# Shaping a helical minibinder against a viral Post-SET protein

The starting design was an 80-residue, three-helix minibinder that lay against its target, a Post-SET domain-containing protein from unclassified Lavidaviridae, mainly along helix 3. All structures and binding effects described here were computed, not measured.

Target sequence: MRLVDVKPSTSKGKKYMAKFCECDGESKCKGKLVHFGLAGSQTYLDHHDKVKRENYLKRHAKNENWNNPMSRGALSKWLLWGNSTSLNENIKEFKRKFDC

Starting binder: GEEEEEEESEEELERLRRLVYRAIDAAKEDPSLVEAAVELLQRLSQEANEDTQDILSDGWEELYAIIDEYEAALAAAASQ

Predicted structure:
Amino acid sequence: MRLVDVKPSTSKGKKYMAKFCECDGESKCKGKLVHFGLAGSQTYLDHHDKVKRENYLKRHAKNENWNNPMSRGALSKWLLWGNSTSLNENIKEFKRKFDC
Amino acid sequence: GEEEEEEESEEELERLRRLVYRAIDAAKEDPSLVEAAVELLQRLSQEANEDTQDILSDGWEELYAIIDEYEAALAAAASQ
């Protein structure tokens, strides 16, 4: 499965949706949508606060498996609370990390 | 057969979702219940799997949003 798009969620209560496809090709790929992130909440992309990011990571690490790239928890951690405050930079790192 | 197994699995997932969100809703109404909600989600997370991980992840995000709001309110009151 390849991550082909990340854009605002169409699901109420969710911030983003990630589209995953088995083909690297174009429009004919039937994909899977994963909605993630809590709508209305602020993330590292918004506040740029390294202390808040550190707190988020510590408290969520105990209870989530961040090694499944198609899980909501992993997408939130790597894309919304990732190493960069830029979503696009976090997407690049995510794709490299998971080879997706 | 397979349809009955899938239906039972979906019912179990829905039951889990109700359990998790009942605890979250209680913590929203009564901050003294936050610790009980944390303990519940911790126990459920120890047995998380591919089918339940997203329900639990959603629950944790909601619960920590409640905790953050409560702590922020206390901090603001203390600094004023």

On helix 3, Asp54 formed a salt bridge with target Arg72, packed against it and hydrogen-bonded to its backbone. Binder Asp58 paired with target Lys14 and Arg72, and Asp68 with target Arg59. Binder Ser57 and Glu61 hydrogen-bonded to target Glu64 and Ser76, respectively. Binder Tyr64 rested on target Arg59 and His60, while Trp60 and, from helix 2, Ser45 met target Asn63.

Substitutions always refer to the binder. Each mutant was built from, and compared with, the best design up to that point, called the working design.

## Helix 3 opposite Lys14 and Arg72

Scoring Asp54→Lys + Tyr64→Phe suggested much poorer binding. No reliable bound arrangement emerged. Lysine put a positive charge where aspartate had engaged target Arg72, a plausible source of repulsion, although Tyr64 also lost its hydroxyl beside target Arg59 and His60.

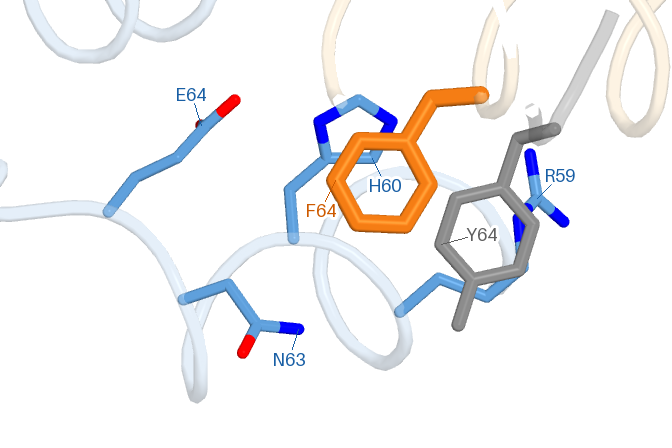
Tyr64→Phe near target Arg59, His60, Asn63 and Glu64, with the old side chain gray, the new one orange and target residues blue. Here and below, any dashes link polar atoms that lie close in one sampled model; the text goes by what most predictions agree on, which may be fewer bonds.

The Asp58→Asn + Glu62→Lys mutant had a far looser predicted hold, and its placement was uncertain. Asparagine kept aspartate's size but lacked the charge that paired with target Lys14 and Arg72. Lysine added positive charge nearby, where Glu62 had only grazed target Leu38.

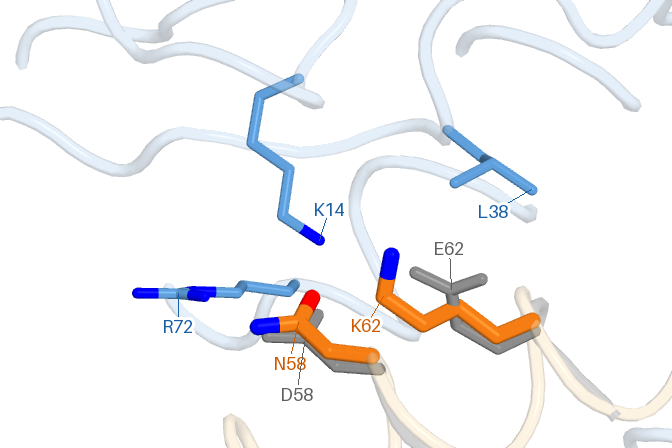
Asp58→Asn + Glu62→Lys, laid onto the earlier pose, with target Lys14, Leu38 and Arg72.

Asp54→Trp + Asp58→Glu strongly disfavored binding in the model, leaving no dependable pose. Tryptophan replaced a small partner of target Arg72 with a bulky, uncharged ring. Glutamate preserved the charge facing target Lys14 but extended its reach, so either substitution could have spoiled the fit.

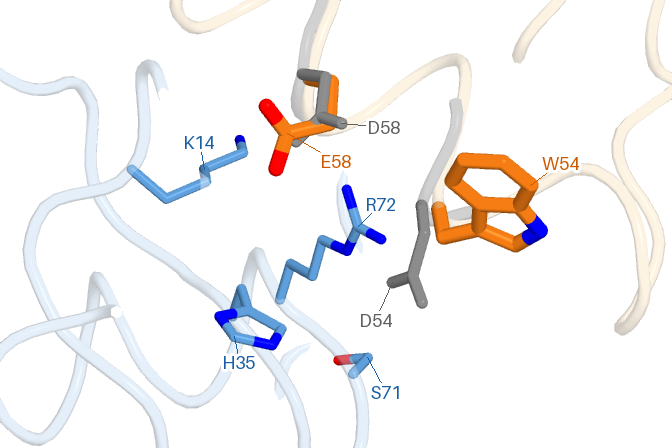
Asp54→Trp + Asp58→Glu, laid onto the earlier pose, with target Lys14, His35, Ser71 and Arg72.

## The Asn63 loop and the middle of helix 3

The Gln42→Asp + Trp60→Thr mutant was predicted to bind better and became the working design. On helix 2, Gln42 had merely brushed target Asn63; aspartate hydrogen-bonded to it and formed a salt bridge with target Lys62. Threonine gave up tryptophan's packing on Asn63 and lay lightly against target Arg59.

The binder also shifted. Its Glu50 gained a salt bridge and hydrogen bonds with target Arg72, while Asp54 lost its bond to that residue's backbone, and the Asp58 bridge to Arg72 and Asp68 bridge to Arg59 disappeared. The new charge pair, the removal of bulk, or both may have helped.

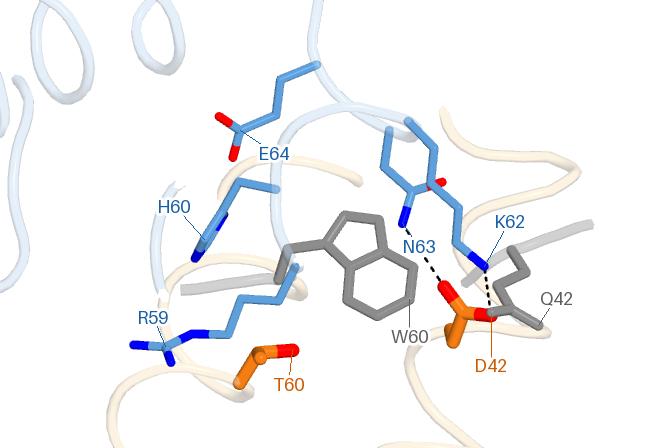
Gln42→Asp + Trp60→Thr with target Arg59, His60, Lys62, Asn63 and Glu64.

Calculations on Asp51→Glu + Asp58→Gln pointed to much weaker binding, without a settled pose. In the working design, loop residue Asp51 bridged to target Arg72, and Asp58 paired with target Lys14 while resting on Leu38. Lengthening the first acid and neutralizing the second probably disturbed this charge matching.

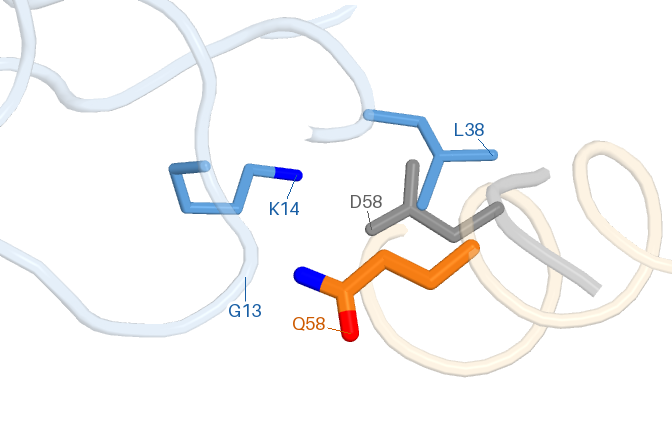
Asp58→Gln, laid onto the earlier pose, with target Gly13, Lys14 and Leu38.

With Asp58→Ala + Glu62→Lys, the modelled grip was far looser. Here the contacts could still be read. Alanine lost the salt bridge to target Lys14 and scarcely reached Leu38, whereas lysine packed against Leu38 as glutamate had. Binder Ser57 also lost a hydrogen bond to target His60. The missing acid was a likely cause, though the added positive charge may have contributed.

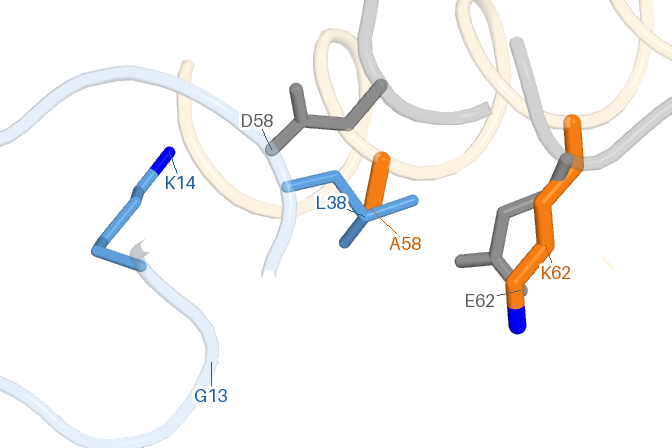
Asp58→Ala + Glu62→Lys with target Gly13, Lys14 and Leu38.

Ser57→His + Leu74→Ala favored predicted binding, and both substitutions were carried forward. Serine had hydrogen-bonded to target His60 and Glu64. Histidine kept the Glu64 bond and packed its ring against target Glu64, Arg72 and Gly73, apparently filling space that serine could not. Position 74 made no lasting target contact in either form, making histidine the likelier contributor, though it was not tested alone.

The pose moved again. Binder Glu50 released target Arg72, Asp54 regained its bond to the Arg72 backbone, and Asp58 recovered its Arg72 salt bridge. Binder Thr60 settled against target His60.

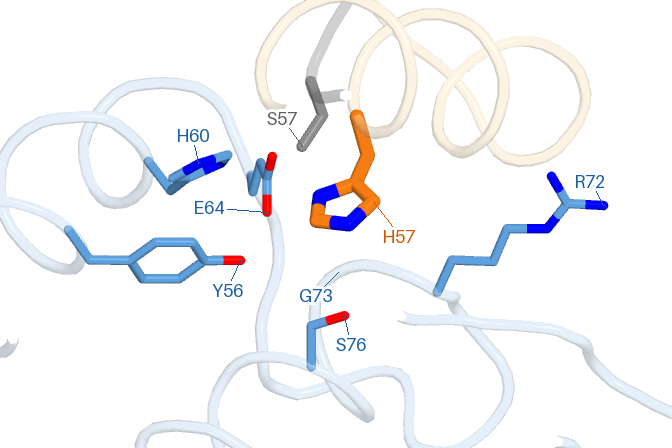
Ser57→His with target Tyr56, His60, Glu64, Arg72, Gly73 and Ser76.

The Asp42→Leu + Ser45→Tyr + Ile67→Glu mutant was computed to be far worse and could not be placed reliably. Leucine could reproduce neither aspartate's salt bridge to target Lys62 nor its hydrogen bond to Asn63, and tyrosine may have crowded Asn63 where serine had fitted. Ile67 had made no persistent target contact.

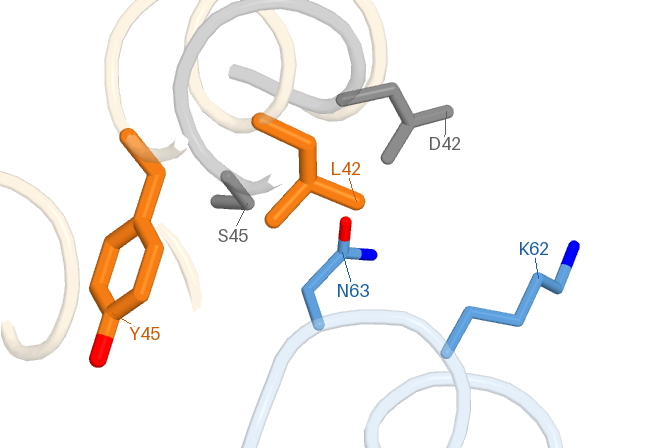
Asp42→Leu + Ser45→Tyr with target Lys62 and Asn63.

Modelling Ser45→Phe + Gln53→Ile + Asp58→Ser indicated much poorer binding, with no clear docking position. Another large ring faced target Asn63, and a nonpolar side chain replaced the glutamine that had skimmed target Asn68 and Ser71. Serine also removed the charge serving target Lys14 and Arg72. These effects could not be separated.

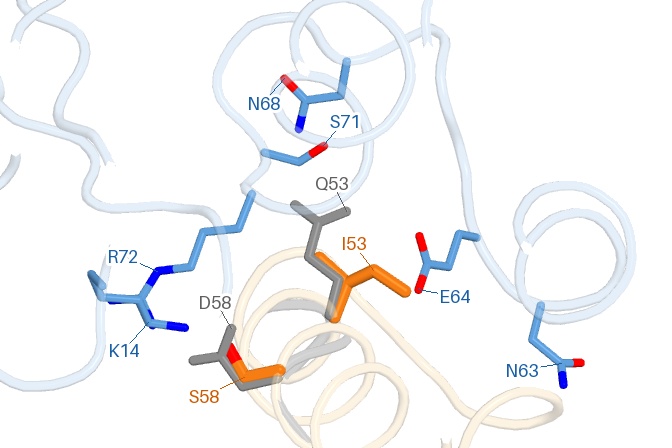
Asp58→Ser + Gln53→Ile, laid onto the earlier pose, with target Lys14, Asn63, Glu64, Asn68, Ser71 and Arg72.

## The start of helix 3 and its neighbors

The predicted hold of Gln53→Ala + Asp54→Glu was far looser, and the pose was unresolved. Alanine removed only glancing contacts with target Asn68 and Ser71. Glutamate retained the charge of Asp54, suggesting that charge alone was insufficient: its extra methylene may have misplaced the carboxylate against the backbone of target Arg72.

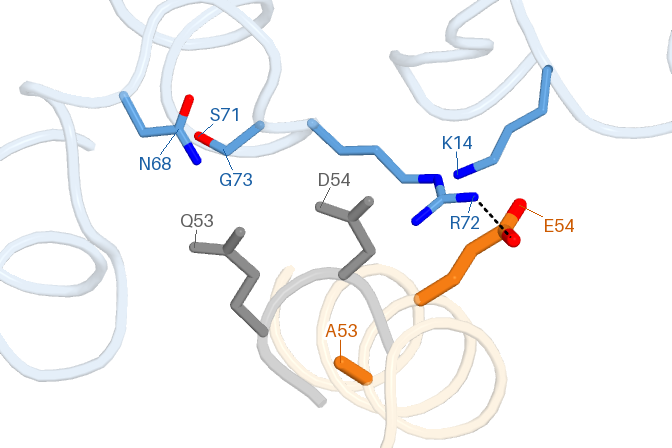
Asp54→Glu + Gln53→Ala with target Lys14, Asn68, Ser71, Arg72 and Gly73.

Asp54→Thr + Glu62→Phe was expected to weaken binding greatly and gave no trustworthy complex. Threonine was short and polar but could not form a salt bridge with target Arg72. Phenylalanine might have suited target Leu38, which Glu62 leaned on, but no benefit was evident in this pairing.

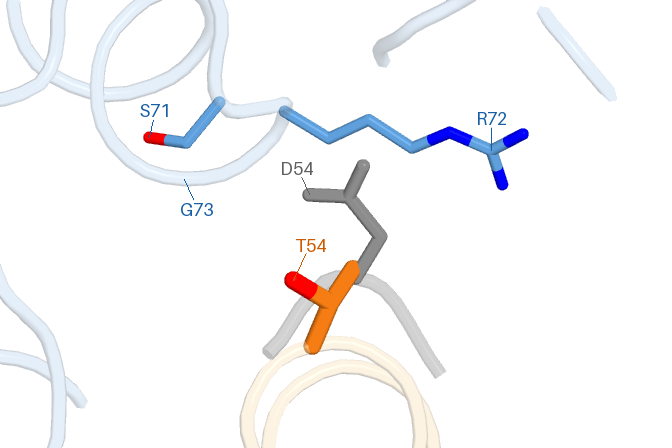
Asp54→Thr, laid onto the earlier pose, with target Ser71, Arg72 and Gly73.

The Asp54→Trp + Tyr64→Gln mutant was judged far worse computationally, again without a defined pose. Tryptophan removed the carboxylate that held target Arg72, while glutamine took away the aromatic surface lying on target Arg59. Loss of Asp54 was the feature shared with the earlier tryptophan mutant.

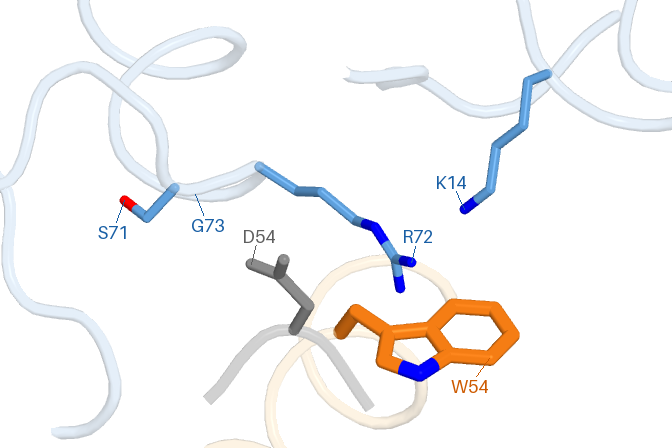
Asp54→Trp with target Lys14, Ser71, Arg72 and Gly73.

Scoring Glu39→Arg + Gln53→Glu + Gly59→Ala suggested better binding, and this mutant became the working design. Where Gln53 had only skimmed target Asn68 and Ser71, glutamate hydrogen-bonded to the backbone of target Asn65; a carboxylate is a good acceptor for a loop's exposed amide. Positions 39 and 59 had no stable target contacts before or after, although alanine may have steadied helix 3.

Nearby, binder Ser45 gained packing on target Lys62 and a hydrogen bond to Asn63, while Asp42 lost its own bond to Asn63. Binder Ala48 also closed onto Asn63. No single substitution could claim the gain.

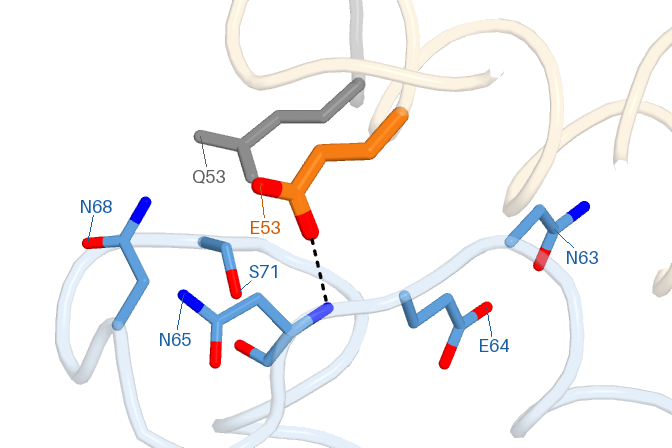
Gln53→Glu with target Asn63, Glu64, Asn65, Asn68 and Ser71.

Asp42→Leu + Glu50→Ser + Glu61→Met left the modelled hold far looser and the placement doubtful. Leucine removed the charge paired with target Lys62. Glu61 had packed on target Leu38 and hydrogen-bonded to its backbone and to Tyr56; methionine could offer packing but was a poor substitute for those bonds. Glu50 no longer made a regular target contact.

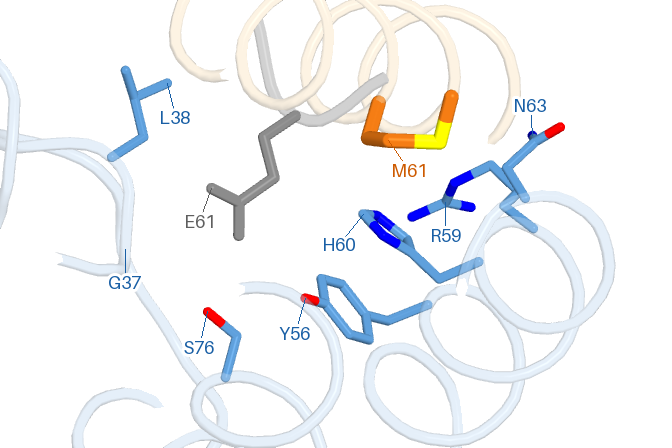
Glu61→Met with target Gly37, Leu38, Tyr56, Arg59, His60, Asn63 and Ser76.

Asp54→Glu + Asp58→Asn heavily disfavored predicted binding and yielded no convincing pose. Though conservative on paper, it lengthened the side chain bonded to the backbone of target Arg72 and neutralized the one bridging Lys14 and Arg72. Both length and charge seemed to matter here.

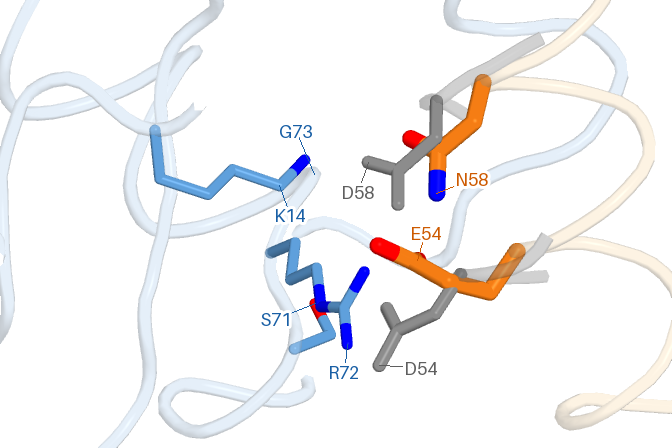
Asp54→Glu + Asp58→Asn, laid onto the earlier pose, with target Lys14, Ser71, Arg72 and Gly73.

## Helices 1 and 2

The Asp25→Asn + Pro31→Ser + Val38→Leu mutant was predicted to bind about equally well and was not retained. None of these positions, on helices 1 and 2, held the target before or after. Binder Ser45 lost its hydrogen bond to target Asn63 without evident cost.

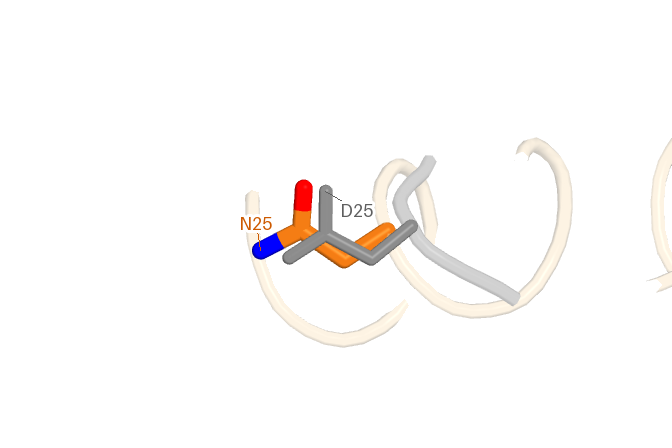
Asp25→Asn, with no target residue close enough to draw.

Calculations on Glu2→Gly + Asp25→Asn suggested essentially unchanged binding, so the working design stood. Both helix 1 positions lacked sustained target contacts, which probably explained why these acids were dispensable.

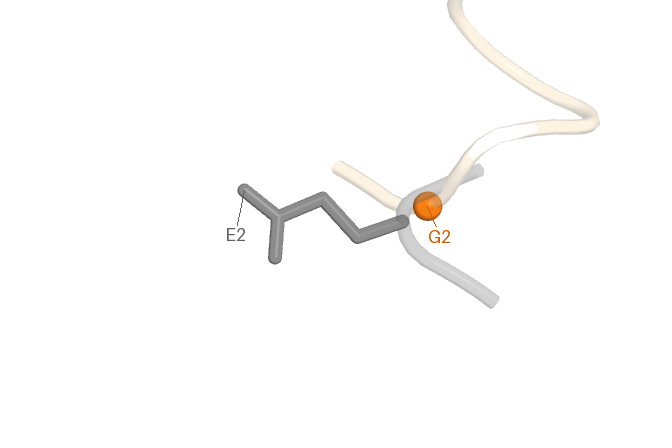
Glu2→Gly, with no target residue close enough to draw.

## What the target wants from a binder

The best design carried Glu39→Arg + Gln42→Asp + Gln53→Glu + Ser57→His + Gly59→Ala + Trp60→Thr + Leu74→Ala. It was predicted to bind far better than the start, through a confidently modelled interface.

Final binder: GEEEEEEESEEELERLRRLVYRAIDAAKEDPSLVEAAVRLLDRLSQEANEDTEDILHDATEELYAIIDEYEAAAAAAASQ

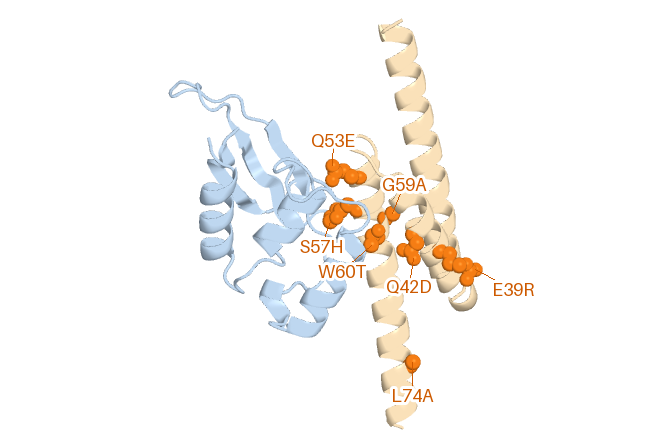
The final complex, with the target pale blue, the binder pale orange and side chains that differ from the start as orange spheres.

The predictions favored short acids facing the target's basic residues: binder Asp54 at the backbone of Arg72, Asp58 between Lys14 and Arg72, and Asp42 at Lys62. Every mutant that replaced one of these fared far worse, although each carried other substitutions too.

Around those anchors, the models favored binder His57, a polar ring that bonded to target His60 and Glu64 and packed against Arg72 and Gly73. They also favored hydrogen-bond acceptors, with binder Glu53 at the target's Asn65 backbone and Glu61 at its Tyr56 and Leu38 backbone. Small binder residues, Ser45 and Ala48, fitted against target Asn63 alongside Leu56. Binder Thr60 and aromatic Tyr64 covered target Arg59, and Glu62 rested on target Leu38.

The predictions argued against neutralizing or lengthening the anchoring aspartates, adding positive charge near them, placing large rings at binder position 45, and exchanging hydrogen-bonding acids for hydrophobic side chains.